Researcher: Which surface of the target does this minibinder cover? The target is an HxlR family transcriptional regulator from Deinococci, possibly one domain of it.

Target: MHPAPPAFCPVYRAIGVLQEKWVLHIVRALLDGEKGFNELARAVGGCNSATLTQRLEHLEALALIAKRTEDSQGKLARSVYSLTPAGRELQGVIDAIGNWAREHLDEAPHAPAPLA

Starting binder: MSWAEIIRELKKELEAMLKNAPNLAAEVAADDDDDDDDDDDEYSGPWGREAKIYIKVLRVFRRRLAAG

Co-folded model of the target and the binder:
């Protein structure tokens, strides 16, 4: 068995998925709770509907998010997206980076300012 | 191998790098080659700067994994 290049390493491949444009934005938005498609599109911002659809389908195929269809009395069917248990494990990854960034990068992202 | 197991291993290795790697902040700050700074429509929501930092850190992490 040849030594696999990094592309076969599961952790390495997972990072590649997370680095795809919009993926972390989608995950970050869904950590706040499940969202319908239009709500998610607004939370992500700047991502056109076709691209958002493709990213959601990719994440669903990887079982990182789940899609649920809600029928409203047989009228407009709504897709609702949520993180699977596997997808929710990404909260720890995101939190670790954010905490590190706040301590080590002076231009850290906007954080809720404590009001004192 | 489930995604939950992969992500847990990713988190463990990432936390080790974040804790132990010297000069990581400088490496992250210097690593802008793959970022699209022309994507001004990329993000208008509350996570824009945060997501950019996440991507930079993960790229550095991925590079270190590839190097061994």
């Amino acid at each position: 068995m040849h030594p696999a290049p990094p592309a076969f390493c599961p952790v390495y491949r997972a990072i590649g998925v997370l680095q795809e444009k919009w993926v972390l934005h989608i995950v970050r938005a869904l950590l706040d709770g499940e969202k319908g498609f239009n709500e998610l599109a607004r939370a992500v911002g700047g991502c056109n509907s076709a691209t958002l659809t493709q990213r959601l389908e990719h994440l669903e195929a990887l079982a990182l998010i789940a899609k649920r269809t809600e029928d409203s009395q047989g009228k407009l069917a709504r897709s609702v997206y949520s993180l699977t248990p596997a997808g929710r494990e990404l909260q720890g990854v995101i939190d670790a980076i954010g905490n590190w960034a706040r301590e080590h990068l002076d231009e850290a992202p906007h954080a809720p300012a404590p009001l004192a | 191998m489930s995604w939950a197991e992969i992500i847990r291993e990713l988190k463990k290795e990432l936390e080790a790098m974040l804790k132990n790697a010297p000069n990581l902040a400088a490496e992250v700050a210097a690593d802008d080659d793959d970022d699209d700074d022309d994507d001004d429509d990329e993000y208008s929501g509350p996570w824009g700067r945060e997501a950019k930092i996440y991507i930079k850190v993960l790229r550095v992490f991925r590079r270190r994994l590839a190097a061994g």

Modeller: A mostly helical surface. The binder's first helix runs from target P10 and V11 past L62 and L64 to V93 and W100. Its second helix meets target W100, while its long loop and third helix cover target I15, H25, R28 and I97. All structures and outcomes here are computed, with no binding measurements behind them.

Researcher: What happens with R49L and R62T in the third helix?

Modeller: Binder R49 has no lasting contact, while R62 hydrogen-bonds to target Y12 and Q19 and lies against Y12 and I15. The pair is predicted to be tolerated, and the starting design remains the current lead. L49 stays clear and T62 keeps only target Y12, suggesting that those hydrogen bonds add little.

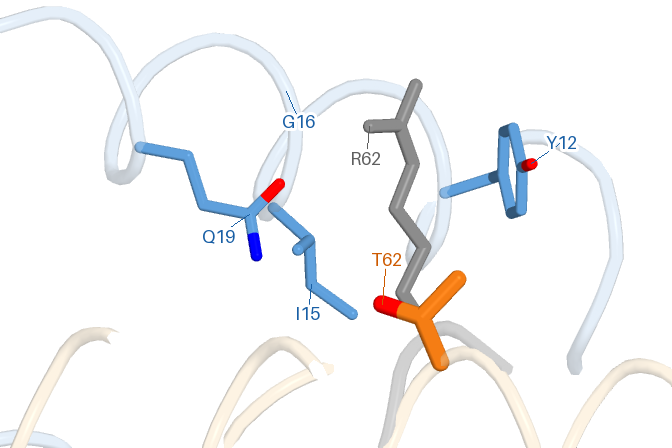
R62T with target Y12, I15, G16 and Q19, showing the old side chain in gray, the new in orange and target residues in blue. Dashes in these pictures mark polar contacts in a single prediction; the text follows the consensus of the predictions, so the two can differ.

Researcher: And W3M, D34A, A51M and I55T together?

Modeller: In the first helix, W3 rests on target A14, V17, L62 and L64. Loop residue D34 has no regular partner. In the third helix, A51 touches target H25, and I55 grazes target Q19 and L24. This design is predicted to bind more tightly and becomes the current lead. M3 meets target L62, L64 and A86, M51 spans target L24, H25, R28 and I94, and T55 settles against target Q19. Flexible methionines may fit these patches better, though no single mutation can take the credit.

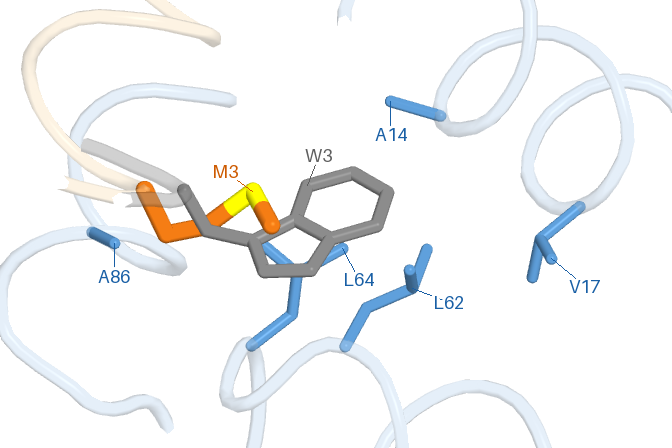
W3M with target A14, V17, L62, L64 and A86.

Researcher: What about L14G and E15G in the first helix?

Modeller: L14 sits against target I97, and E15 against target A96. The modelled interaction gets much weaker, so both mutations are dropped. Neither glycine holds a contact, and adjacent glycines probably destabilize the helix too.

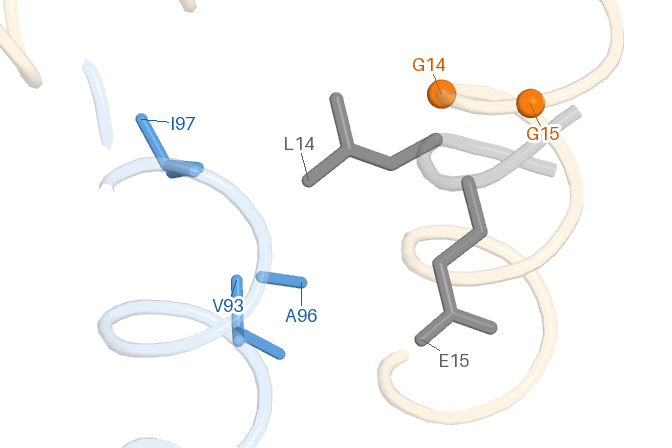
L14G and E15G with target V93, A96 and I97.

Researcher: How do D41E and W47F fare in the loop?

Modeller: D41 has no persistent contact, while W47 covers target R28, A29 and A43. The pair is predicted to be advantageous and joins the current lead. E41 remains free, F47 keeps target R28, and binder Y43 gains target W22. A smaller ring may let the loop settle better, but the two mutations' effects cannot be separated.

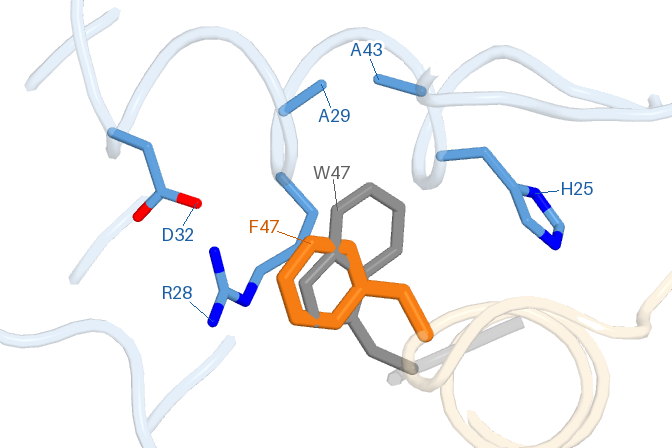
W47F with target H25, R28, A29, D32 and A43.

Researcher: What does M51D do?

Modeller: M51 lies across target L24, H25 and R28. The design is predicted to bind more weakly, so methionine stays. D51 hydrogen-bonds to target H25 and forms a salt bridge with R28, but leaves target L24, and binder G48 loses its backbone hydrogen bond to H25. The new polar bonds probably fail to repay the cost of stripping water from a charge and losing nonpolar contact.

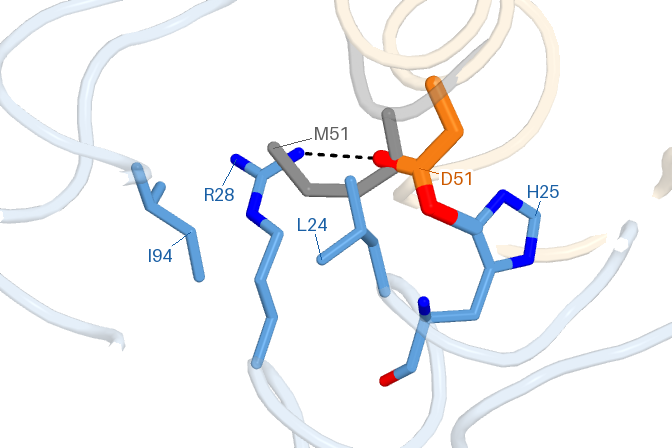
M51D with target L24, H25, R28 and I94.

Researcher: And Y54F with R62V, both in the third helix?

Modeller: Y54 contacts target I94, I97 and G98, and R62 contacts target Y12, I15 and G16. The design is far inferior by the score and is set aside. F54 trades target G98 for L24, V62 loses target G16, and the bond from binder G48 to target H25 disappears. The missing hydroxyl or valine's poor fit to a helix could contribute, but the contacts do not explain so large a drop.

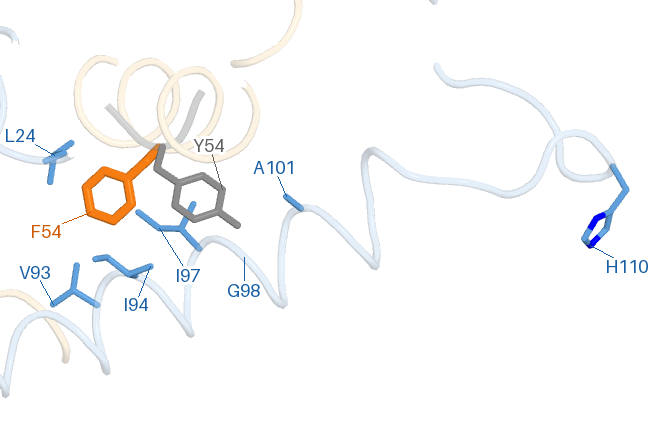
Y54F with target L24, I94, I97, G98 and nearby residues.

Researcher: Suppose F47W, M51A, Y54E and T55I are combined.

Modeller: F47 touches target R28 and T55 touches target Q19, with M51 and Y54 on the patches just described. The modelled interaction gets weaker, and the current lead stands. W47 and I55 keep those partners, A51 retains only target H25, and E54 meets target L24 and I97 and forms a salt bridge with R28. Reduced packing and a charge among nonpolar groups may outweigh that bridge.

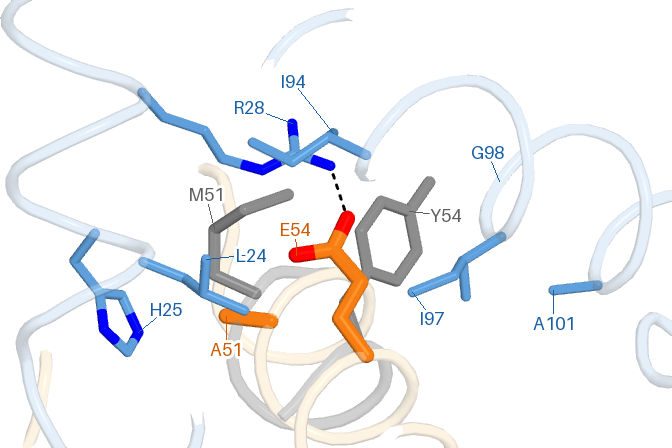
Y54E and M51A with target L24, H25, R28, I94 and I97.

Researcher: What about M1Q, at the binder's N-terminus?

Modeller: M1 has no stable contact in the current lead. The design is superior by the score, so Q1 is carried forward. It only brushes target P10, while binder Y43 gains target K21. These small shifts offer no clear explanation.

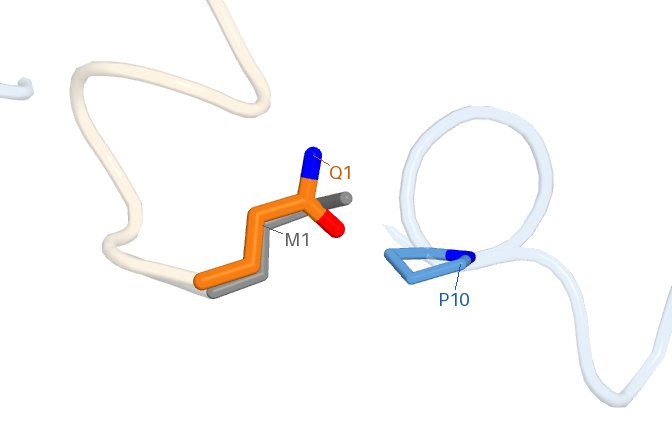
M1Q with target P10.

Researcher: And R59Q in the third helix?

Modeller: R59 lies against target Q19, hydrogen-bonding to its backbone and side chain. Predicted binding is about the same, and R59 stays. Q59 preserves the packing and the backbone bond, which may be all this position needs.

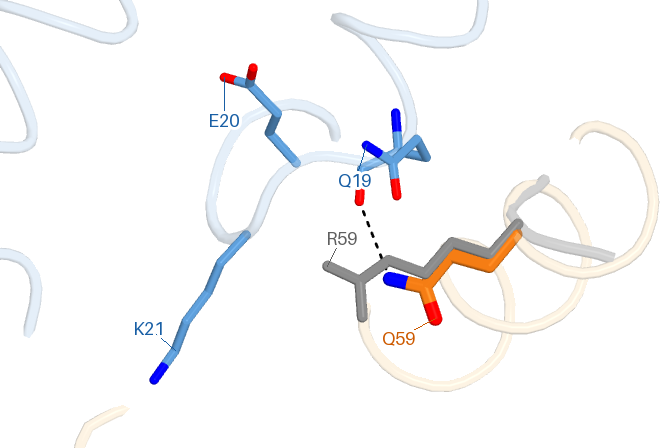
R59Q with target Q19, E20 and K21.

Researcher: What happens with Y54A alone?

Modeller: The tyrosine covers target I94, I97 and G98. Its replacement is predicted to be tolerated, without displacing the current lead. A54 keeps target I97, while binder M51 picks up target I94 and binder V28 meets target W100, perhaps compensating. The ring and hydroxyl thus look dispensable, so losing the hydroxyl alone is unlikely to explain the Y54F and R62V result.

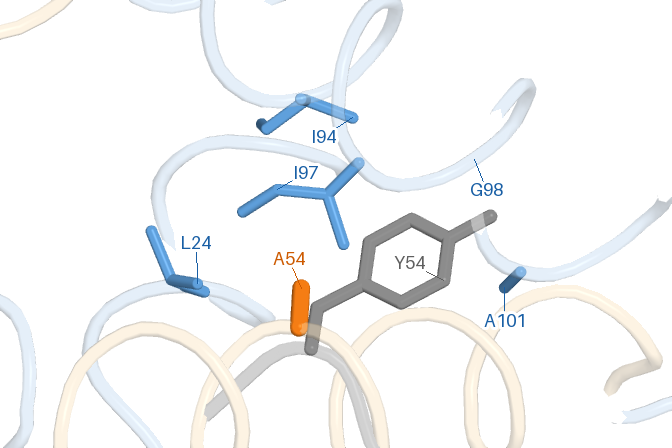
Y54A with target L24, I94, I97, G98 and A101.

Researcher: How about K52R in the same helix?

Modeller: K52 only skims target H25. The design is about level by the score and is not adopted. R52 skims the same residue, so this peripheral position seems to accept either long, positive side chain.

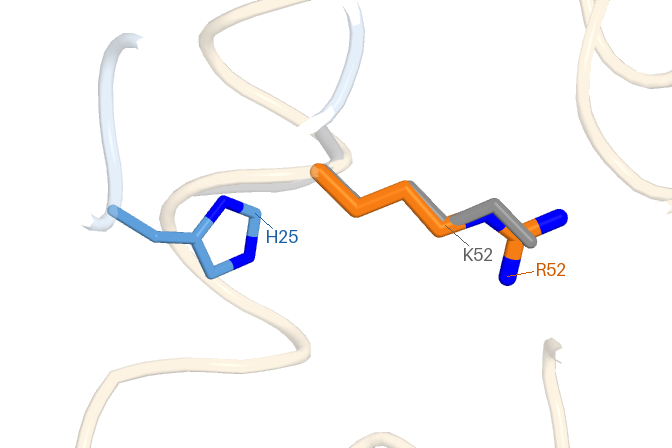
K52R with target H25.

Researcher: What comes of L18V, G45A, E50D and L58Y?

Modeller: Binder L18, in the first helix, rests on target A96 and W100, and binder G45, in the loop, grazes target A43, V44 and G45. In the third helix, E50 has no regular partner, and L58 nestles against target L18, L24 and I97. The combination is predicted to be severely damaging and is discarded. V18 keeps only target W100, A45 holds no contact, and D50 hydrogen-bonds to target H110. Y58 adds target Q19 and I15, bonding to the latter's backbone, but binder L14 loses target I97. The bulky tyrosine or shorter valine may disturb how the helices sit, despite the added bonds.

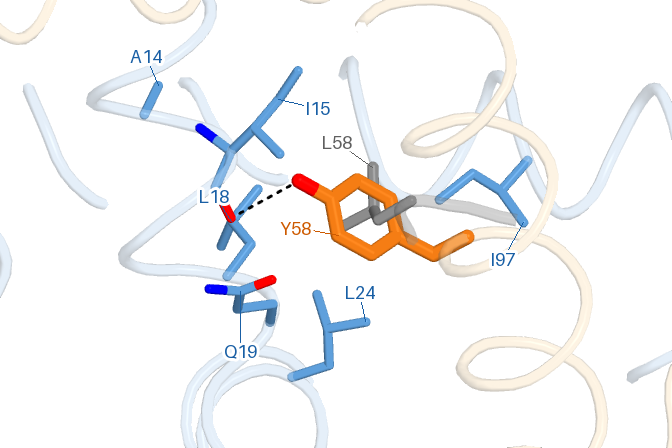
L58Y with target A14, I15, L18, Q19, L24 and I97.

Researcher: And K52R together with Y54A?

Modeller: K52 lightly touches target H25, and Y54 lies on target I94, I97 and G98. The modelled interaction holds about steady, leaving the current lead in place. R52 remains marginal and A54 keeps target I97, with binder M51 again possibly filling in at target I94.

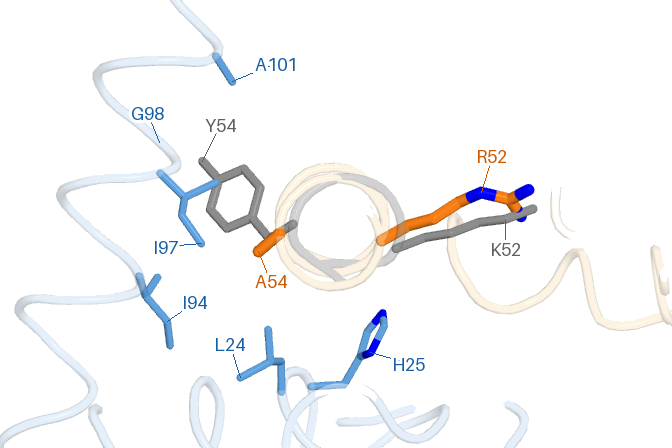
Y54A and K52R with target L24, H25, I94, I97 and G98.

Researcher: What does D33A do?

Modeller: D33 sits in the binder's acidic loop without a lasting target contact. The mutation is predicted to be neutral and is not kept. Alanine finds no partner either, which probably explains the indifference.

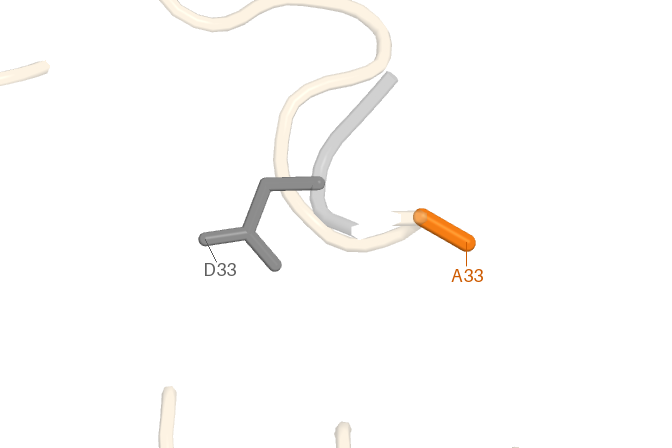
D33A, with no target residue close enough to draw.

Researcher: How about M3W, V28I, F47W and M51A?

Modeller: M3 contacts target L62, L64 and A86, and V28, in the second helix, brushes target W100. F47 contacts target R28 and A29, and M51 spans target L24, H25 and R28. This design is predicted to bind far more weakly, so none is retained. W3 trades target A86 for A14 and V17, I28 leans on target W100, W47 keeps the same partners, and A51 loses target R28. Binder I7 also leaves target L64, and G48 loses its bond to target H25. Undoing both methionines is a plausible cause, though not an isolated one.

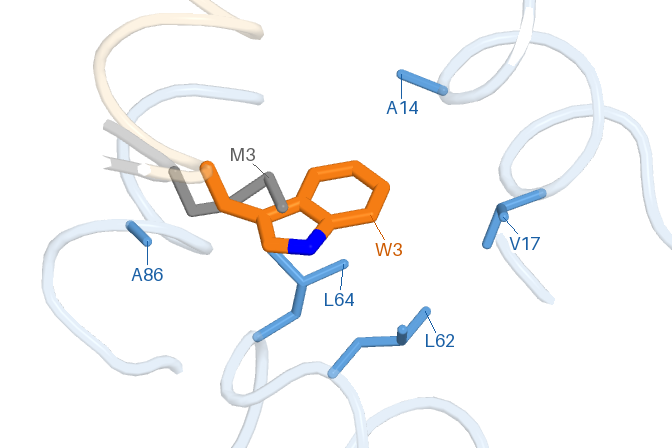
M3W with target A14, V17, L62, L64 and A86.

Researcher: And M17F with Y54A?

Modeller: M17, in the first helix, has no consistent target contact, while Y54 meets target I94, I97 and G98. By the score the design is comparable, and the current lead stays. F17 finds no partner and A54 keeps target I97. Binder M51 reaches target I94 and I53 reaches target L105, perhaps offsetting the missing ring.

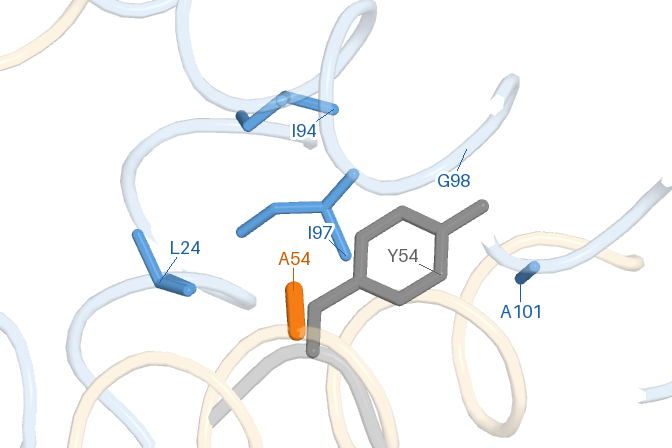
Y54A with target L24, I94, I97, G98 and A101.

Researcher: What about D31E?

Modeller: This loop aspartate has no settled target partner. Predicted binding hardly changes, so D31 remains. Glutamate keeps the charge and likewise holds no contact, presumably leaving the interface much as it is.

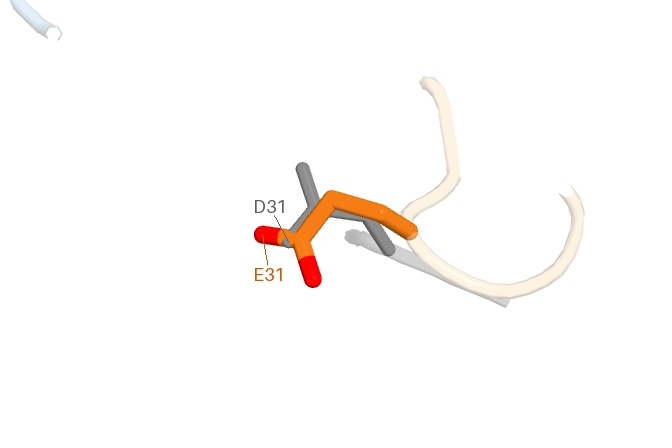
D31E, with no target residue near enough to show.

Researcher: And M17F alone?

Modeller: M17 does not steadily engage the target. The mutation is predicted to be tolerated but is not carried forward. F17 does not engage it either, and a new contact between binder L65 and target Y12 apparently adds little.

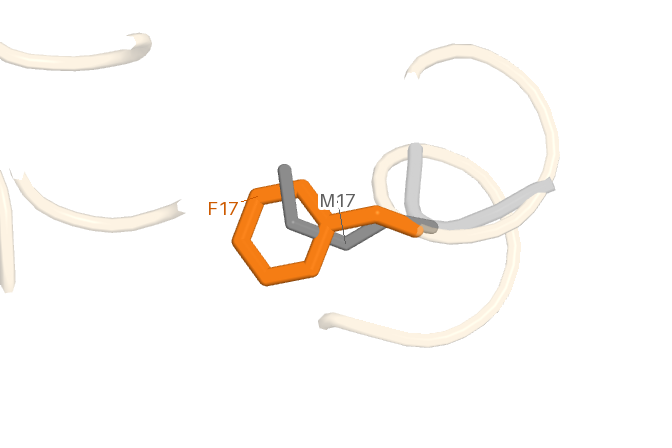
M17F, with no target residue within drawing distance.

Researcher: Which design is best overall?

Modeller: The current lead, carrying M1Q, W3M, D34A, D41E, W47F, A51M and I55T. It is far superior to the start by the score, and its interface is predicted with confidence.

Final binder: QSMAEIIRELKKELEAMLKNAPNLAAEVAADDDADDDDDDEEYSGPFGREMKIYTKVLRVFRRRLAAG

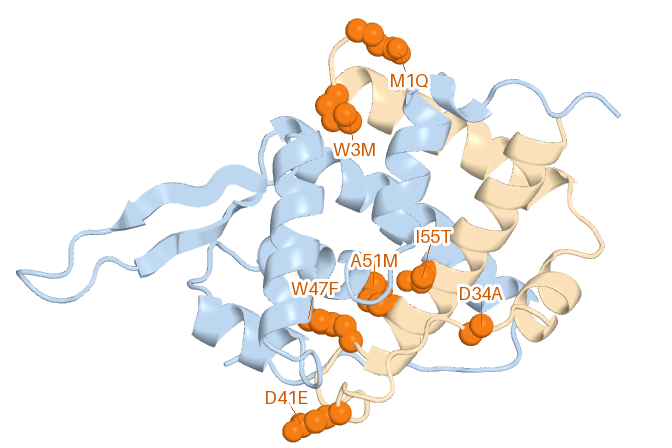
The final complex, with the target pale blue, the binder pale orange and side chains that differ from the start as orange spheres.

Researcher: So what does this target want from a binder?

Modeller: The predictions favor nonpolar side chains on intact helices. Binder M3 and I7 cover the patch around target L64, while binder L10, L14, L18, V57 and L58 line the surface formed by target I15, V93, I97 and W100. At binder position 51, they favor a long, uncharged side chain across target L24, H25 and R28, with F47 nearby and G48's backbone bonded to target H25. Methionine over aspartate at 51 is an isolated comparison, whereas support for M3, F47 and T55 comes only from combinations. Q1 is favored for unclear reasons.

Polar contacts include binder R8 with target E89 and binder R59 with target Q19, where glutamine serves about as well. Binder positions 17, 31, 33 and 52 accept the substitutions tried, and 54 accepts alanine. The predictions argue against glycines at 14 and 15, aspartate at 51, Y54F paired with R62V, and the combinations containing M51A or L58Y. Extra hydrogen bonds and salt bridges are not expected to rescue a design that gives up nonpolar packing here.